# A nanobody against holo-[acyl-carrier-protein] synthase

The binder covers a helix, neighbouring strands and connecting loops on holo-[acyl-carrier-protein] synthase from Actinomycetota. Structures and effects on binding come from a prediction model, so they are plausible estimates rather than measurements.

Target sequence: MPVIGVGIDVADLGRFEASLARTPGLRDRLFTPAERERPIASLAARFAAKEALAKALGAPTGMAWHDAEVVSESSGRPRFELRGTVLARASELGVVSVHLSLSHDAGIASAMVVLES

Starting nanobody: QVQLVESGGGLVQAGGSLRLSCAASGLTDNIAFMAWFRRAPGKEREFVAAINWLSDRTYYADSVKGRFTISRDHAKNTVSLQMNSLRPEDTAVYYCAALKLTVSKRIDRPKSYDYWGQGTRVTVSA

The predicted pose of the binder on its target:
């Protein structure tokens, strides 16, 4: 199955936390209700994940933040659940599988996305 | 909640044709693929065909290519399987399934599918 897109993004934990504090409602705009309860490092990693996904999809306009939800498997492994605007773009590109890896260390959250057809 | 209901099964002679239909209700905007699987007596479910629900891109098992055609009708929320040139080995219970796009999914793997219909029986007599 060929790779048809990759994306990577990083977020500074301190800067991300400050942004949420300065901007009421930003947390709700970026994250679904299911995502919002997580610690700041986890939220920063999820933000990086959504940015990485957008890059992998070719940075299209009109994609809604809530249409790309990061969920945890029972093992703790993160994965995307795609819907709406994001799923529509993935479908245009012929995506069959979406791979996600998250990490945070040394004040940085990072995410990598690989799309296969 | 998503519900899938198959219809159109029956008895048909080898060489004949049959059209299966899957009526979907409660579909959410996170369904990426609709598919048909089948289960012959004493065997595991096997992949038959899939369609990308949004783009119309289609996929077929090698054993049915050129004989079966999967299609969708968004207005009716239905997925159909036109089965031509039927053979006795096509005898099985046929299942409709729906897949949400997530990590490590394979469209040809039953475990990848989140919703399933009850099945419709197809019998192909020699």
């Amino acid at each position: 199955m060929p790779v048809i897109g990759v994306g990577i993004d990083v977020a500074d934990l301190g800067r991300f936390e400050a942004s949420l504090a300065r901007t009421p409602g930003l947390r709700d705009r970026l994250f679904t209700p299911a995502e919002r309860e997580r610690p700041i490092a986890s939220l920063a990693a999820r933000f990086a994940a959504k940015e990485a996904l957008a890059k992998a999809l070719g940075a299209p306009t009109g994609m809604a933040w809530h249409d790309a939800e990061v969920v945890s498997e029972s093992s703790g492994r993160p994965r995307f659940e795609l819907r709406g605007t994001v799923l529509a773009r993935a479908s245009e590109l012929g995506v069959v599988s979406v791979h996600l890896s998250l990490s945070h260390d040394a004040g940085i959250a990072s995410a990598m996305v690989v799309l296969e057809s | 909640q998503v519900q899938l209901v198959e219809s159109g099964g029956g008895l048909v002679q080898a060489g004949g044709s049959l059209r299966l239909s899957c009526a979907a209700s409660g579909l959410t905007d996170n369904i990426a693929f609709m598919a048909w699987f089948r289960r012959a007596p004493g065997k595991e479910r096997e992949f038959v065909a899939a369609i990308n629900w949004l783009s119309d891109r289609t996929y077929y098992a090698d054993s049915v290519k050129g004989r079966f055609t999967i299609s969708r009708d968004h207005a009716k929320n239905t997925v159909s399987l036109q089965m031509n040139s039927l053979r006795p080995e096509d005898t099985a219970v046929y299942y409709c399934a729906a897949l949400k796009l997530t990590v490590s999914k394979r469209i040809d793997r039953p475990k990848s599918y989140d919703y399933w219909g009850q099945g419709t029986r197809v019998t192909v007599s020699a």

Numbering runs sequentially along each chain and follows no antibody scheme. Each candidate makes one edit to the working design, the best binder so far, and is compared with it.

## The target helix and adjoining strand

Problem: What does L54F, in CDR2, do to the interface?

Solution: The modelled interface deteriorates sharply. L54 rests against the target helix at L87, A88 and S91, whereas the phenylalanine candidate cannot be placed reliably. Both residues are hydrophobic, so the ring's size or shape may be at fault.

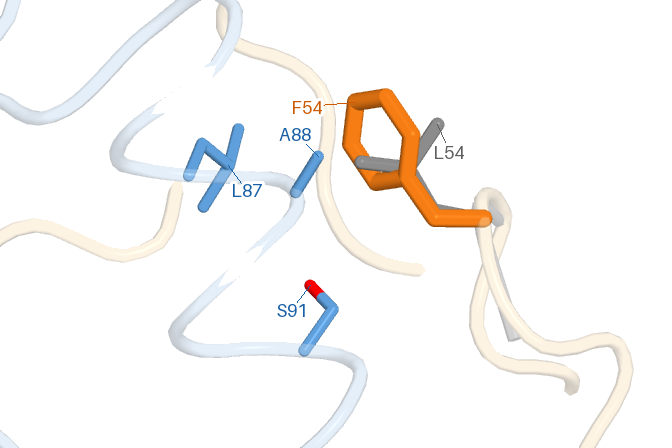
L54F beside target L87, A88 and S91, with the old side chain gray, the new one orange and the target's residues blue. These views use one predicted model apiece and draw its polar contacts as dashes; the discussion ignores those that don't recur across predictions.

Problem: How does S104G fare in CDR3?

Solution: Predicted binding is improved, and S104G enters the working design. A backbone hydrogen bond to target S97 gives way to one joining the glycine's main chain to that of target V98. The loop may now settle more easily against the strand, although binder D29 and L54 lose packing against target G84 and S91, respectively.

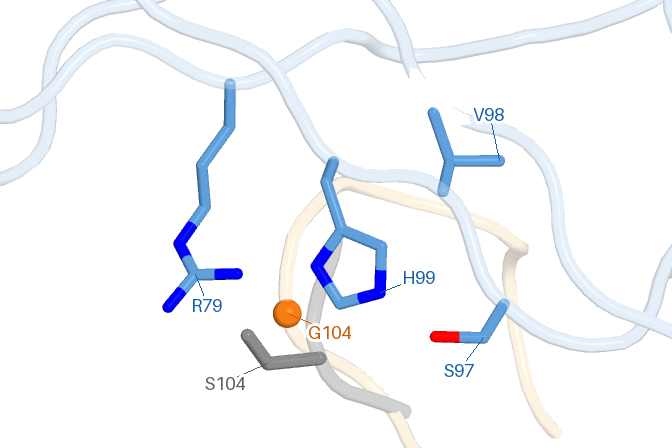
S104G with target R79, S97, V98 and H99.

## CDR1 and CDR2 around the helix

Problem: What follows when D29N removes a charge from CDR1?

Solution: The candidate scores below the working design. Asparagine keeps the packing against target R83 and the main-chain hydrogen bond to target G84, but loses the salt bridge to R83. Since the two side chains are similar in size, charge probably makes the difference.

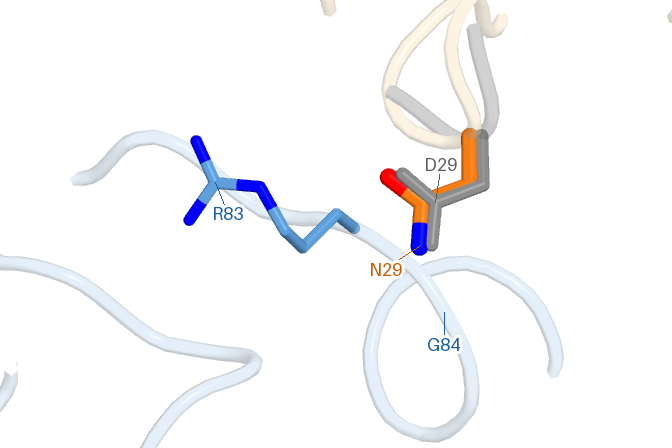
D29N with target R83 and G84.

Problem: Does adding a charge to CDR2 with S55E matter?

Solution: Predicted binding is essentially unchanged, and serine stays. Glutamate still touches target S91 and also reaches target E92. The added contact may be offset by repulsion between the acids.

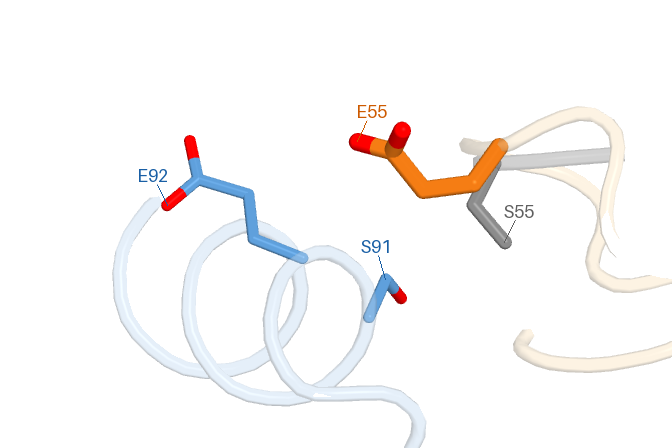
S55E with target S91 and E92.

Problem: What is the effect of D56G, next along CDR2?

Solution: The edit is predicted to be advantageous and is carried forward. Neither residue holds a steady contact with the target. Elsewhere, binder L54 regains target S91 while binder I107 leaves target V96. These shifts do not clearly explain the gain, though glycine may ease the loop's turn.

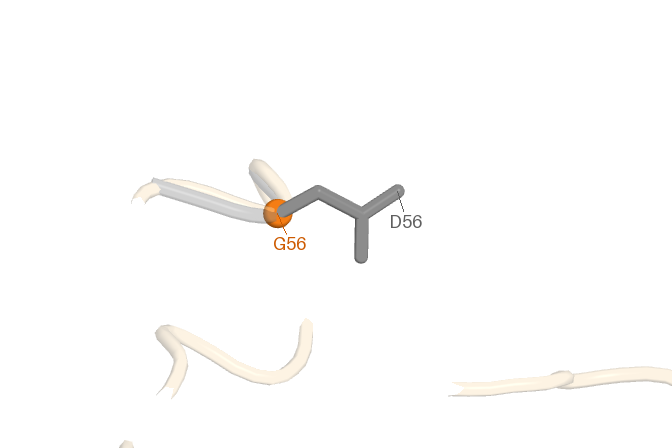
D56G, with no target residue near enough to draw.

Problem: How does the helix respond to L54R?

Solution: The candidate underperforms badly in silico. Leucine's fit against target L87, A88 and S91 is replaced by no dependable arrangement. A long, charged side chain seems ill suited to this largely nonpolar patch.

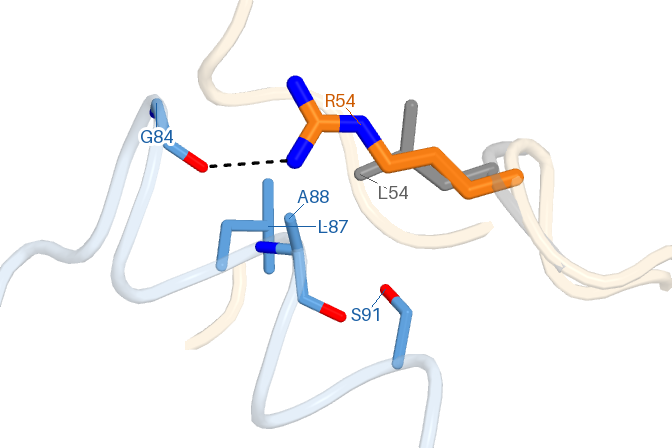
L54R with target G84, L87, A88 and S91.

Problem: What happens with I31Y in CDR1?

Solution: Predicted binding is reduced. Either residue only grazes target L87, but binder D29 loses its hydrogen bond to target G84, and binder A32 and Y59 part from target L87 and V96. CDR3 gains some contacts, so the ring may shift the binder at CDR1's expense.

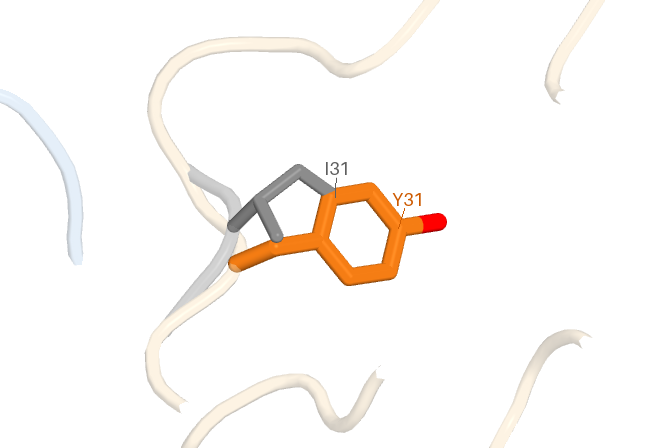
I31Y, with no target residue close enough to show.

Problem: Where does L54S, with its small polar side chain, rank?

Solution: It scores far below the working design. The model finds no convincing placement once leucine's contacts with target L87, A88 and S91 are given up. Together with phenylalanine and arginine, serine suggests that this site needs both nonpolar bulk and a particular shape.

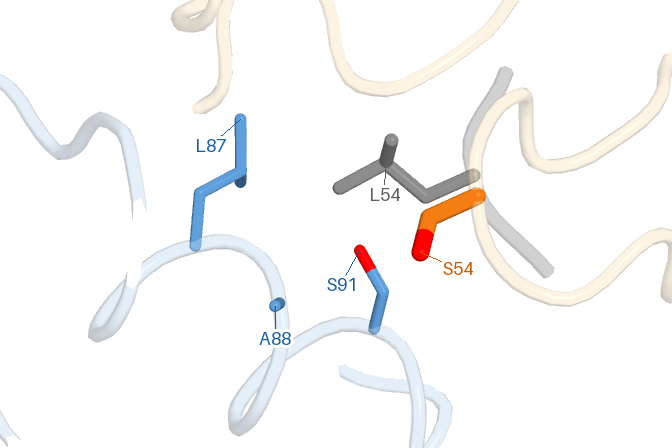
L54S with target L87, A88 and S91.

Problem: What comes of making CDR1 more hydrophobic with D29I?

Solution: The edit is predicted to be severely damaging. Isoleucine cannot reproduce aspartate's salt bridge to target R83, and the binder's position becomes uncertain. It fares worse than asparagine, perhaps because its branched side chain also disturbs the backbone that meets target G84.

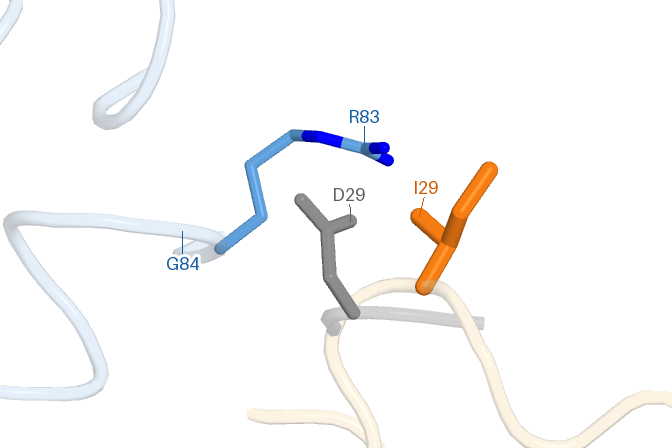
D29I, overlaid on the working design's pose, with target R83 and G84.

## The target strands and the loops facing them

Problem: How does K100H, in CDR3, compare?

Solution: Predicted binding is greatly reduced. Lysine only brushes target E81, and histidine makes no lasting contact. However, binder G104 loses its main-chain bond to target V98, and binder L101 and A32 lose target L82 and L87. New contacts form at target V96 and M1, which suggests an unfavorable rearrangement of the loop.

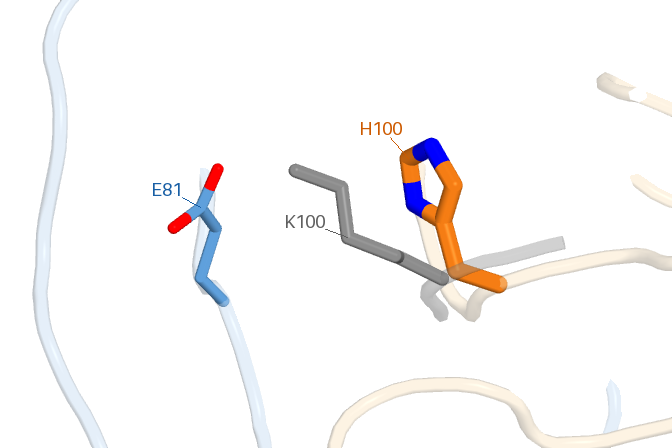
K100H with target E81.

Problem: What does removing a CDR2 hydroxyl with Y59F do?

Solution: The modelled interface deteriorates markedly. Either ring lies against target V96, yet binder L101 loses target L82, and the bond between binder G104 and target V98 disappears. The hydroxyl may help position CDR3, but the contacts do not show how.

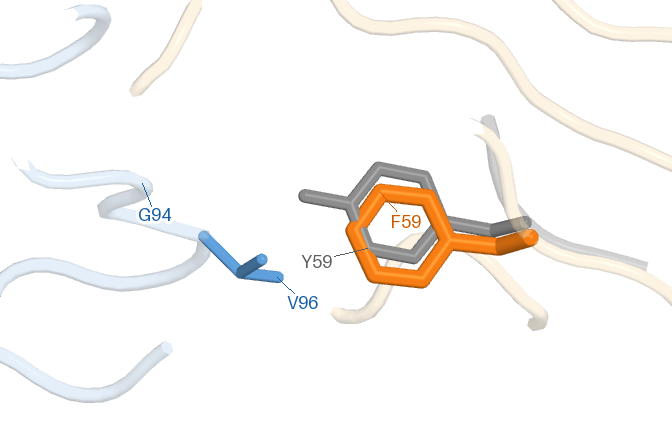
Y59F with target G94 and V96.

Problem: What follows from T102G in CDR3?

Solution: The candidate outperforms the working design in silico by a wide margin and replaces it. Threonine hydrogen-bonds to the backbone of target F80, whereas glycine uses its own backbone to bond with target S97 and V98. Binder L101 gains target V95 and V96 while leaving L82, and binder G104 bonds to target S97. Glycine apparently lets the loop lie along this strand, outweighing the packing lost by binder A32 and Y59.

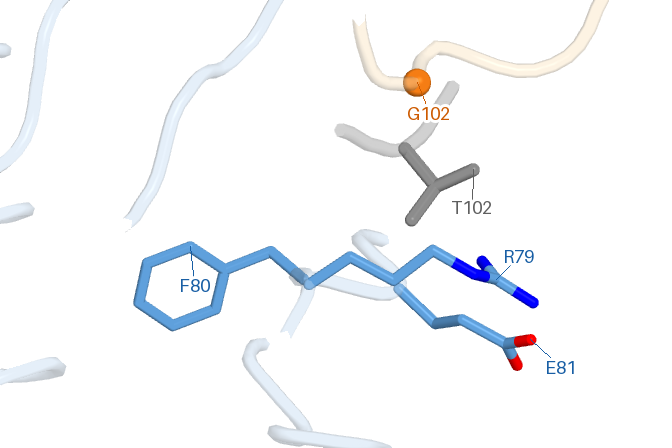
T102G with target R79, F80 and E81.

Problem: Does M34F, in CDR1, make a difference?

Solution: The candidate scores about level, so methionine remains. Neither side chain engages the target steadily, and the other contacts hold.

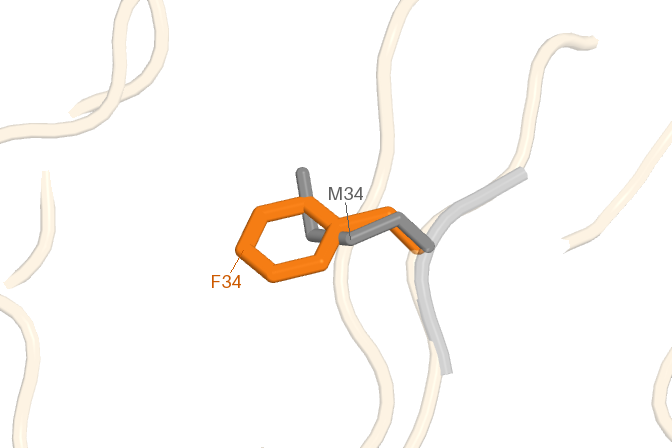
M34F, with no target residue within drawing distance.

Problem: What does adding a CDR1 hydroxyl with F33Y do?

Solution: The edit is predicted to be tolerated, without clear gain, and is not kept. Tyrosine preserves the packing against target V96 and adds hydrogen bonds to the target backbone at G94 and V95. These may only repay the cost of taking the hydroxyl out of water.

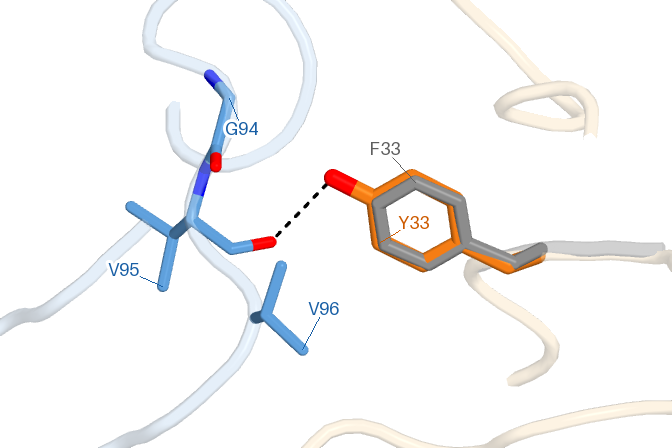
F33Y with target G94, V95 and V96.

Problem: How does G104N affect CDR3?

Solution: Predicted binding is about unchanged, and glycine is retained. Asparagine only skims target S97 and H99, and the backbone bonds from binder positions 102 and 104 to target S97 are lost. With G102 in place, neither those bonds nor glycine at 104 appears essential.

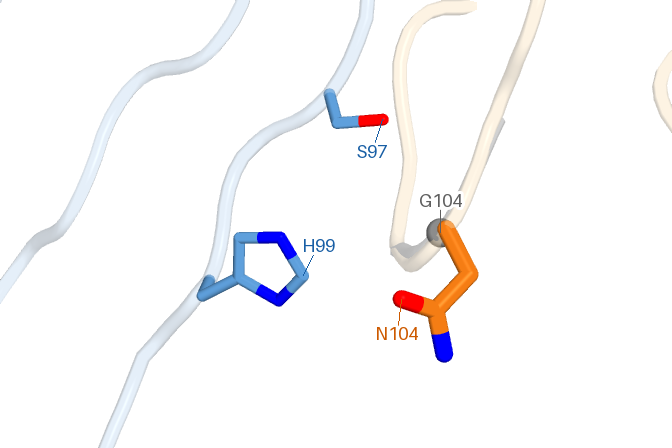
G104N with target S97 and H99.

Problem: What happens when L101N puts an amide into CDR3?

Solution: The candidate scores far below the working design. Leucine nestles among target L87, V95, V96 and V98, while asparagine yields no trustworthy complex. An amide is probably a poor match for this hydrophobic cluster, whose side chains offer it no hydrogen bonds.

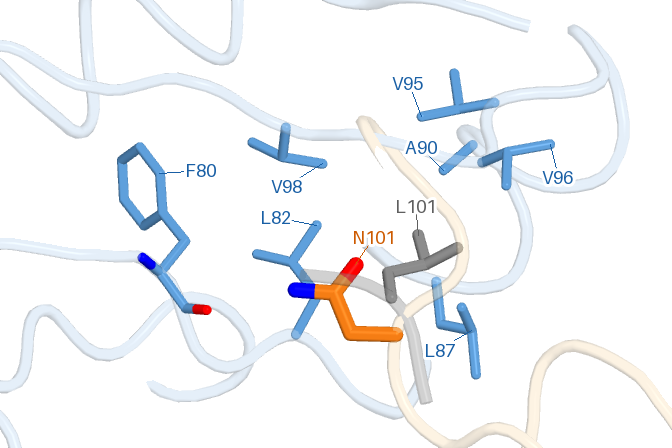
L101N, overlaid on the working design's pose, with target residues including L87, V95, V96 and V98.

Problem: How does the neighbouring edit G102M fare?

Solution: Predicted binding is strongly reduced. Methionine leans on target R79 and gives up glycine's bonds to target S97 and V98. Binder L101 loses target V95, and binder K105 loses target V96 and S97. Like threonine, methionine seems to hold the loop away from this strand.

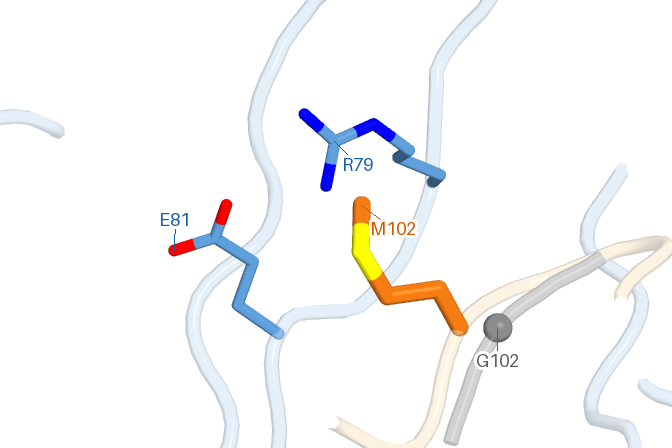
G102M with target R79 and E81.

## The whole interface

The best design carries D56G/T102G/S104G. It scores far above the start, and its interface is predicted with confidence.

Final sequence: QVQLVESGGGLVQAGGSLRLSCAASGLTDNIAFMAWFRRAPGKEREFVAAINWLSGRTYYADSVKGRFTISRDHAKNTVSLQMNSLRPEDTAVYYCAALKLGVGKRIDRPKSYDYWGQGTRVTVSA

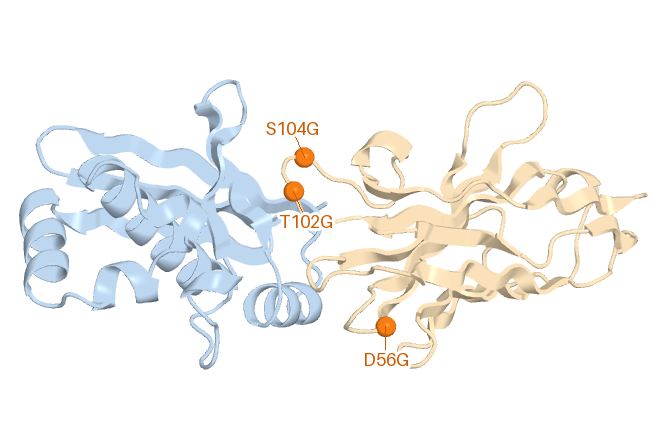
The final complex, with the target pale blue, the binder pale orange and the positions of D56G/T102G/S104G marked by orange spheres.

The predictions favor leucine at binder position 54, against the target helix, and at 101, among target L87, V95, V96 and V98. They also favor aspartate at binder position 29 to pair with target R83, and glycine at 102 so that the binder's main chain can meet target V98. Either phenylalanine or tyrosine at binder position 33 covers target V96.

Among the binder's supporting residues, the model prefers I31, G56, Y59 and K100, even though they touch the target little or inconsistently. Glycine ranks above serine at 104, where asparagine is also tolerated, and M34F and S55E are about neutral. The changes to avoid in the binder are aromatic, charged or small polar residues at 54, a polar residue at 101, loss of the charge at 29 or the hydroxyl at 59, and added bulk at 102.